# Mutating a minibinder against a Desulfobacter diguanylate cyclase

The target was a diguanylate cyclase from Desulfobacter, or possibly one domain of it. Its site was largely helical and lay mostly near the C-terminus, where hydrophobic side chains mingled with charged and polar ones.

Target sequence: MNEDFIPVKRSQISLFKNFPLFYFSKENEPLLYKKEGELLKAPRIKEEQFPDLFIRTSDREGASSALYKTMNAHLTETIFSQGIVPTRQALSTLVQEALEGPLNISGKMLPETIEILFQGYNQNKTLVEALAKLSSSSDQLVEHTVNILSLSMQFCTFHHYTEAKAKTLGVSAILHDIGCTELPPEILNTNAKLSDAQFKEFQSHTVKGYRTIKDSACFKPEIALVALEHHERLDGSGYPKGNTEISEDAQLIGLINSYEPLTYRGTSHHGEPQKPYNSLQILKNEVMAGQYNRQMFVNFCSCLTQ

Starting 70-residue minibinder: MKFSKFSKEKLTILLMLTDYLLETGDKDAQEKLVDFLSENYSKKDIDLAFEVAKEYDVDDDIVDEIYEKQ

Backbone model:
């Protein structure tokens, strides 16, 4: 593996016009494929023999910044001109970059992403209902994260959050599971019941995500706390610590995070995806048992009736 | 006003929430939600949503209260 190069996703190659792109020879030598400022033709990119392309590691931050600028502009266009499917696809791309890319760039650029989405939700109620219900065959972590973000923005718009508050919650939603990027794929990519050992390893995403966000020094402390605490429960039955004192944003993201798989993806415990009102009955029983904030549950149910 | 699958789902959730607020003793919020339902939905629409909601232990008393205010 050459540490001086980072792979570029084939779907994103056209976004890197201003960066030299490279491929590797059979002898594992980096060779210039395109110069800075050159455009690649779309038919060539789609060819089966098209090589895997790379950017230099030293270009990572500049490339990430350029990606966000292009994708935030595209997100605006999809929301106001194109429709729900392109909007979901744009969000998936942005979430993927937030989870895998340099956090100092994400810290600068994600607030604009949230602003665009929040403004879009305020202006288009059909967008609100449709985005969380869409499914793709893409990365399960990315799909989950887009659903949590979409439901969080639905909550924010229904309850008239300030833009500043919505930005904090939206960034928290995007990053809450960033620690999962350090987990083995066999733990992440299955709906099958995890062994006790696998479940313990899965739980570590909370601490790993907290450390990753905190050590970047690019985000408000409450955003790192959401990653740490979104699996804690008010009766102490949660993890990683069994705490009963849980930050408000982590309580909300945790509630939404429990609803999302019940309704949209299915769970090993309850099987196939449930109707919203059935998912809410399951959550109601957990609220009455003391796991979640009662008023927050009321507020979440209310926003789903929009 | 056309009642759709989408509208029936939302009204079902609202009936379940109304019952939850009564069960937890939040009478001010419950009464406000009853008032909202009585003002915004027909008896026919509420009846259709209640067919589902009663499977989740929503009591007849909830819908009767709504109908009294209509």
């Amino acid at each position: 593996m050459n540490e001086d190069f980072i792979p570029v996703k084939r779907s994103q190659i056209s976004l890197f016009k201003n960066f030299p792109l490279f491929y590797f020879s059979k002898e594992n030598e980096p060779l210039l494929y395109k110069k800075e400022g050159e455009l690649l033709k779309a038919p060539r990119i789609k060819e089966e023999q098209f090589p895997d392309l790379f950017i230099r590691t030293s270009d990572r931050e500049g490339a990430s910044s350029a990606l966000y600028k292009t994708m935030n502009a595209h997100l605006t266009e999809t929301i106001f001109s194109q429709g729900i499917v392109p909007t979901r696809q744009a969000l998936s791309t942005l979430v993927q970059e937030a989870l895998e890319g340099p956090l100092n760039i994400s810290g600068k650029m994600l607030p604009e992403t949230i602003e665009i989405l929040f403004q879009g939700y305020n202006q288009n109620k059909t967008l609100v209902e449709a985005l969380a219900k869409l499914s793709s065959s893409s990365d399960q972590l990315v799909e989950h994260t887009v659903n949590i973000l979409s439901l969080s923005m639905q909550f924010c718009t229904f309850h008239h959050y300030t833009e500043a508050k919505a930005k904090t919650l939206g960034v928290s939603a995007i990053l809450h599971d960033i620690g999962c990027t350090e987990l083995p794929p066999e733990i992440l990519n299955t709906n099958a019941k995890l062994s006790d050992a696998q479940f313990k390893e899965f739980q570590s995403h909370t601490v790993k995500g907290y450390r990753t966000i905190k050590d970047s020094a690019c985000f408000k402390p409450e955003i790192a706390l959401v990653a740490l605490e979104h699996h804690e429960r008010l009766d102490g039955s949660g993890y990683p610590k069994g705490n009963t004192e849980i930050s408000e944003d982590a309580q909300l993201i945790g509630l939404i995070n429990s609803y999302e798989p019940l309704t949209y993806r299915g769970t090993s415990h309850h099987g196939e995806p449930q109707k919203p009102y059935n998912s809410l009955q399951i959550l109601k029983n957990e609220v009455m048992a003391g796991q979640y904030n009662r008023q927050m549950f009321v507020n979440f149910c209310s926003c789903l009736t929009q | 006003m056309k009642f759709s699958k989408f509208s029936k789902e939302k009204l079902t959730i609202l009936l379940m929430l109304t019952d939850y607020l009564l069960e937890t003793g939040d009478k001010d919020a419950q009464e406000k939600l009853v008032d909202f339902l009585s003002e915004n939905y027909s008896k026919k629409d509420i009846d259709l949503a209640f067919e589902v909601a009663k499977e989740y232990d929503v009591d007849d008393d909830i819908v009767d209260e709504i109908y009294e205010k209509q």

The structures and binding effects described here may be plausible, but all were computed rather than measured.

Initially, the binder relied on helix 1. Its Ile13, Met16, Leu17 and Tyr20 covered a surface including target Tyr277, Leu280, Phe297, Val298 and Cys301, flanked by salt bridges from Lys10 to target Glu129 and from Glu23 to target Lys284. Each trial modified the best design so far, called the baseline.

## Trial 1: Ile13Val + Leu17Met

Next to the baseline, the Ile13Val + Leu17Met variant was predicted to bind far worse. In helix 1, Ile13 had touched target Tyr277, Leu280 and Thr305, while Leu17 had met Val298 and Cys301. The variant could not be placed reliably. A shorter valine and a more flexible methionine may have weakened the packing, though their effects could not be separated.

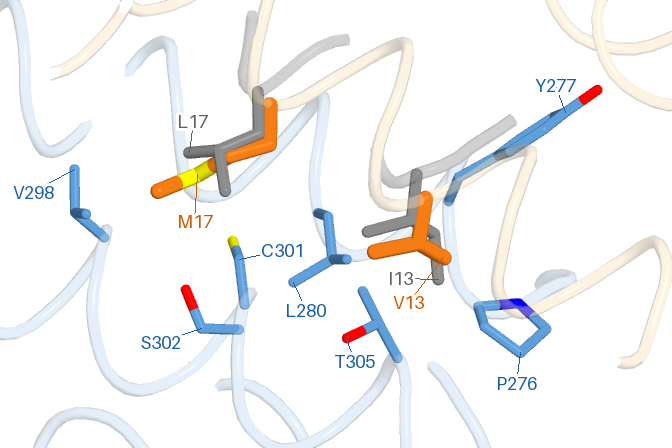
Ile13Val + Leu17Met near target Tyr277, Leu280, Val298 and Cys301, with old side chains gray, new ones orange and target residues blue. The close-ups each come from a single predicted structure, whose polar contacts are dashed; a bond that most other predictions lack is treated as absent in the text.

## Trial 2: Phe6Arg + Val52Trp

The modelled grip of Phe6Arg + Val52Trp loosened sharply. Loop residue 6, previously without a steady partner, now formed a salt bridge with target Glu129, while binder Lys10 lost its own. In helix 3, Val52 had rested against target Tyr277, but tryptophan only grazed Lys275. Binder Ile13 also lost Tyr277, so poorer coverage of that ring may have outweighed the gains elsewhere.

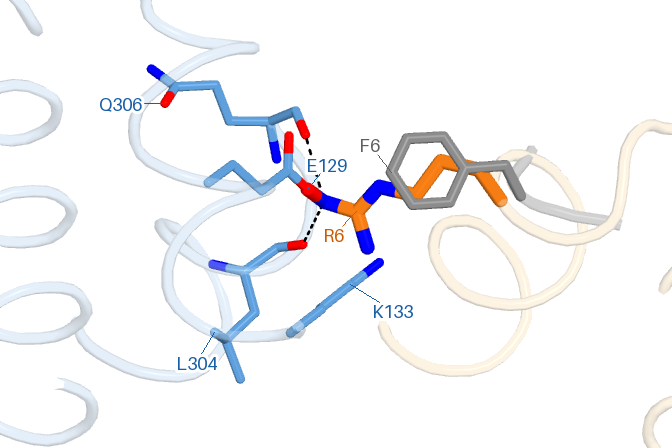
Phe6Arg with target Glu129, Lys133, Leu304 and Gln306.

## Trial 3: Lys10Gly + Leu14Ile

In the prediction, Lys10Gly + Leu14Ile looked like a much worse binder than the baseline. Both original helix 1 residues had touched target Thr305, and no dependable complex emerged without them. Glycine removed the charge that paired with target Glu129 and may also have destabilized the helix.

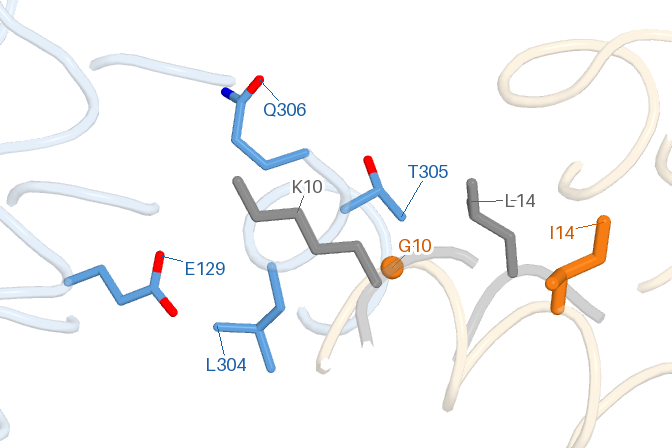
Lys10Gly + Leu14Ile near target Glu129, Thr305 and Gln306.

## Trial 4: Leu14Glu + Met16Ala + Glu23Met

The Leu14Glu + Met16Ala + Glu23Met variant was expected to bind far less well than the baseline. These helix 1 positions had contacted target Thr305, Tyr277 and Gln281, and Lys284, respectively. The new arrangement was uncertain, but adding charge at a packing position, trimming a side chain and removing a salt bridge could each have hurt.

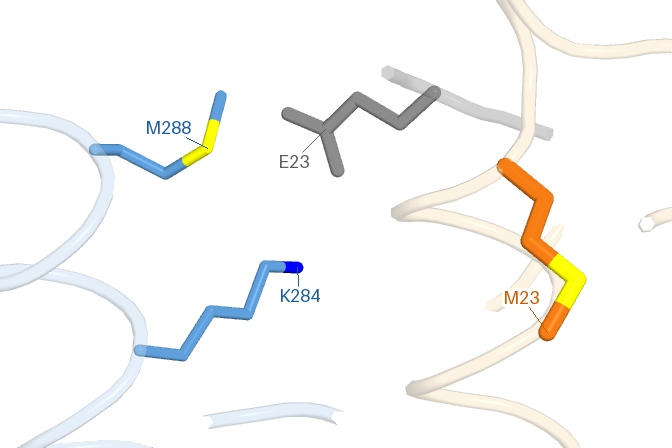
Glu23Met, laid onto the earlier pose, beside target Lys284 and Met288.

## Trial 5: Lys32Leu

With Lys32Leu, the computed hold on the target weakened greatly. Neither lysine nor leucine at this helix 2 position made a steady target contact, so the contacts did not explain the result.

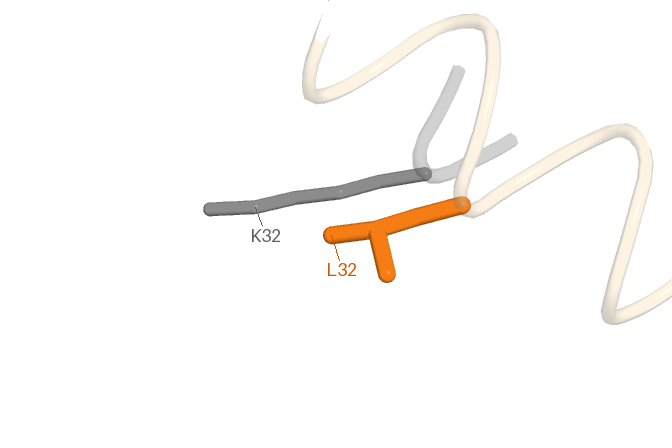
Lys32Leu, with no target residue close enough to draw.

## Trial 6: Met16Ile

Met16Ile came out as a far poorer predicted binder than the baseline. Methionine had reached from helix 1 to target Tyr277 and Gln281, whereas the variant found no convincing placement. Isoleucine branches close to the backbone and perhaps lacked the necessary reach.

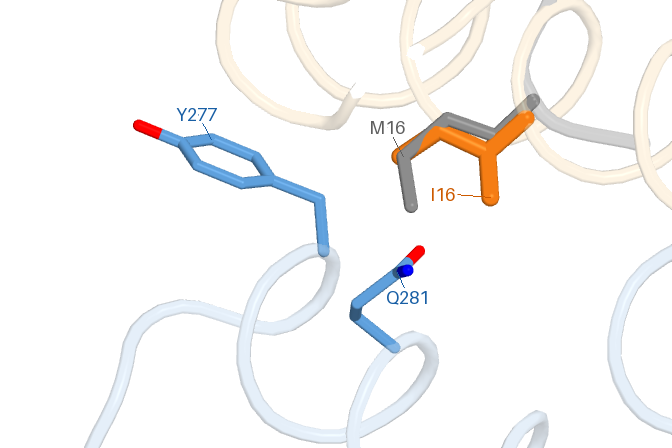
Met16Ile beside target Tyr277 and Gln281.

## Trial 7: Lys10Tyr + Met16Tyr + Leu17Arg

Compared with the baseline, Lys10Tyr + Met16Tyr + Leu17Arg was predicted to bind much more weakly. Its contacts could not be assigned with confidence. Helix 1 gave up the lysine paired with target Glu129, gained a hydroxyl at position 16, and carried a charge where leucine had met target Val298 and Cys301. Any of these might have been costly.

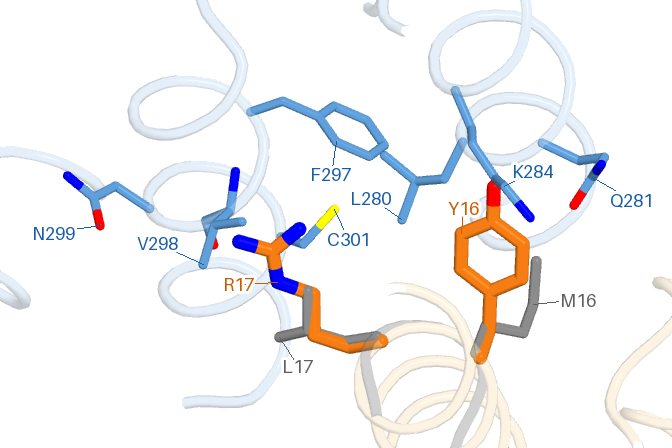
Leu17Arg + Met16Tyr, laid onto the earlier pose, near target Leu280, Phe297, Val298 and Cys301.

## Trial 8: Glu9Arg + Ile13Phe + Glu23Ile

The modelled grip slackened severely with Glu9Arg + Ile13Phe + Glu23Ile. In helix 1, Glu9 had lain against target Pro276 and Tyr277, with Ile13 alongside. No trustworthy structure resulted, leaving crowding by phenylalanine, charge reversal at position 9 and loss of the bridge to target Lys284 as possible causes.

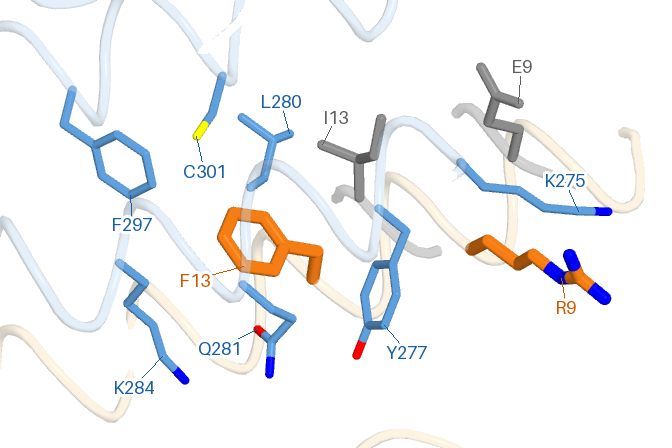
Ile13Phe + Glu9Arg near target Lys275, Tyr277 and Leu280.

## Trial 9: Phe6Asp + Asp19Val + Tyr20Trp

Phe6Asp + Asp19Val + Tyr20Trp looked, by computation, like a far worse binder. Loop residue Phe6 had lacked steady contacts and helix 1's Asp19 had only brushed target Lys284, but Tyr20 had nestled against Lys284, Met288, Phe297 and Val298. Tryptophan may have been too bulky there, although the variant's placement was unresolved. The starting design remained the baseline.

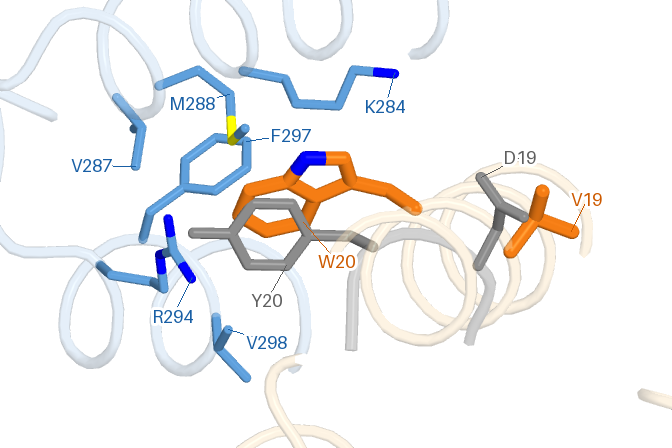
Tyr20Trp + Asp19Val near target Lys284, Met288, Phe297 and Val298.

## Trial 10: Met16Phe + Asp28Asn

Next to the baseline, Met16Phe + Asp28Asn was predicted to bind better. Phe16 kept methionine's contacts with target Tyr277 and Gln281 and added Leu280, Lys284, Phe297 and Cys301. In helix 2, Asn28 just grazed target Gln295, where aspartate had made no steady contact.

The binder shifted, bringing its Glu9 into a salt bridge with target Lys133 and its Phe36 against Ser302, while its Lys10 let go of Glu129 and Thr305. A ring filling a largely hydrophobic hollow seemed a plausible explanation, but neither mutation was tested alone. Both were carried forward.

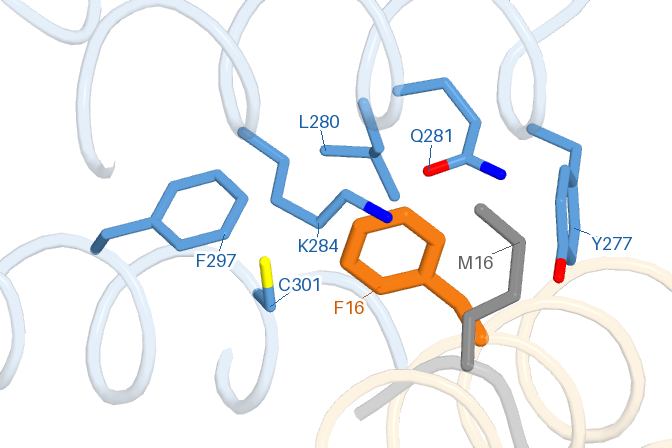
Met16Phe among target Tyr277, Leu280, Gln281, Lys284, Phe297 and Cys301.

## Trial 11: Phe16Tyr

The predicted grip of the Phe16Tyr variant loosened drastically. A single added hydroxyl left the binder without a reliable placement. Phenylalanine had sat against target Leu280, Phe297 and Cys301, where a polar group probably lacked room or a good hydrogen-bonding partner. Phe16 stayed.

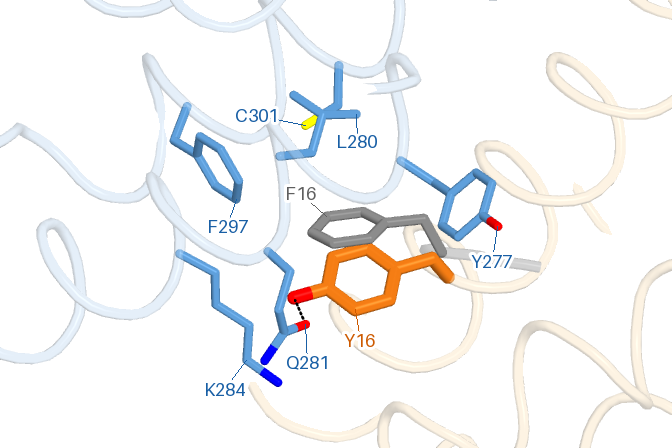
Phe16Tyr near target Tyr277, Leu280, Phe297 and Cys301.

## Trial 12: Ala29Val

Ala29Val looked like a better binder than the baseline in the model. On helix 2, alanine had scarcely reached target Gln295, whereas valine leaned on Arg294, plausibly using the nonpolar part of that side chain. Binder Tyr20 and Glu23 also gained contact with target Met288, and binder Lys10 recovered Thr305. Val29 was retained.

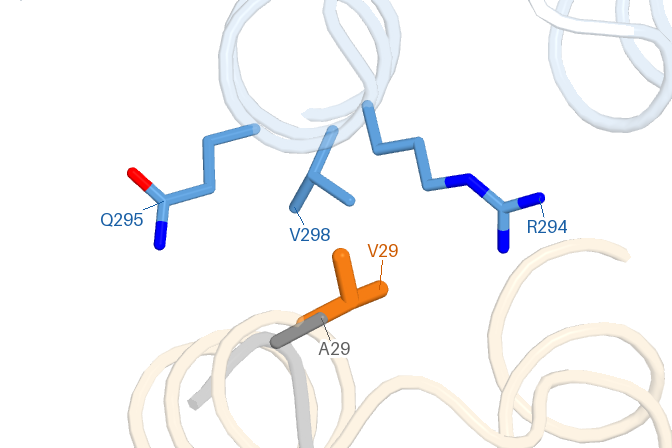
Ala29Val beside target Arg294, Gln295 and Val298.

## Trial 13: Glu23Asp + Asn28Glu + Leu33Ile

Glu23Asp + Asn28Glu + Leu33Ile was computed to bind better than the baseline. Each position kept its target partners: Lys284 and Met288 for residue 23, a faint touch of Gln295 for 28, and Val298 for 33 in helix 2. Elsewhere, binder Glu9 gained target Thr305 and binder Asp60 gained packing against Asn278. A subtle adjustment of fit may have helped, but the contacts singled out no mutation. All three joined the baseline.

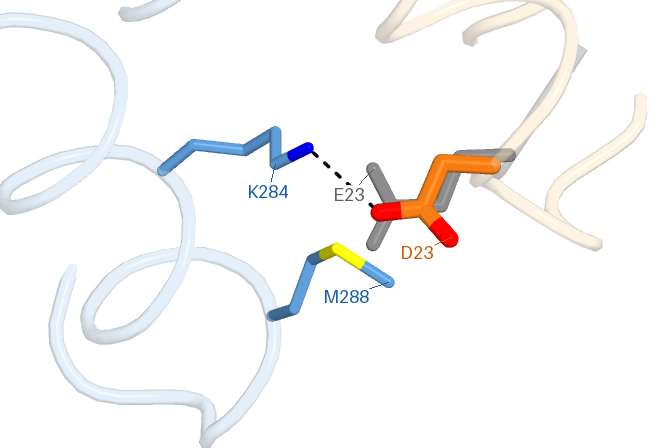
Glu23Asp beside target Lys284 and Met288.

## Trial 14: Tyr20Phe + Lys32Ala + Val58Ile

With Tyr20Phe + Lys32Ala + Val58Ile, the modelled grip neither tightened nor loosened appreciably. Phe20 kept target Lys284, Met288 and Phe297, suggesting that the hydroxyl was dispensable, and loop residue 58 stayed on target Tyr277. Lys32 had by now engaged target Gln295 and Val298 and hydrogen-bonded to Asn299; alanine gave up most of this, and binder Asp19 lost its bridge to target Lys284. These losses were presumably minor or offset. The mutations were not kept.

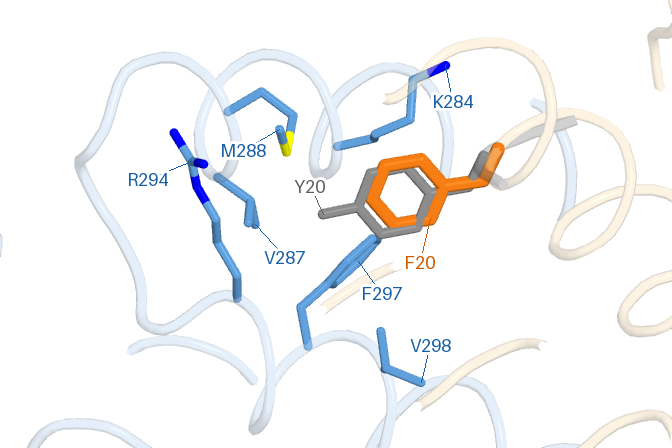
Tyr20Phe near target Lys284, Met288 and Phe297.

## The final design and what the target wants

The best design came from trial 13 and was predicted to bind far better than the start. It carried Met16Phe + Glu23Asp + Asp28Glu + Ala29Val + Leu33Ile.

Final sequence: MKFSKFSKEKLTILLFLTDYLLDTGDKEVQEKIVDFLSENYSKKDIDLAFEVAKEYDVDDDIVDEIYEKQ

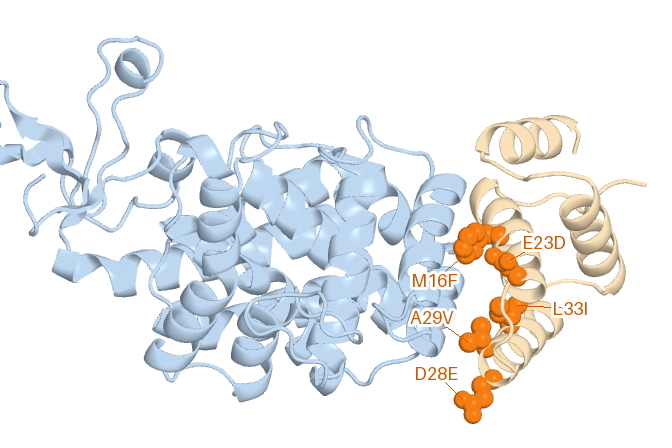
The final complex, with the target pale blue, the binder pale orange and side chains that differ from the start as orange spheres.

The predictions favored a hydrophobic face on helix 1, centered on phenylalanine at 16 against target Tyr277, Leu280, Phe297 and Cys301, and supported by binder Ile13, Leu17 and a tyrosine or phenylalanine at 20. Helix 2 extended this face with Val29, Ile33 and Phe36. Around it, binder acids paired with target bases: Glu9 with Lys133, Asp19 and Asp23 with Lys284, Asp26 with Arg294, and Asp64 with Lys275.

The predictions most clearly disfavored isoleucine or tyrosine at 16 and, in the starting design, leucine at 32. More tentatively, since the evidence came from combined mutations, they argued against resizing Ile13, placing charge at 14 or 17, using tryptophan at 20 or 52, and removing the acid at 23.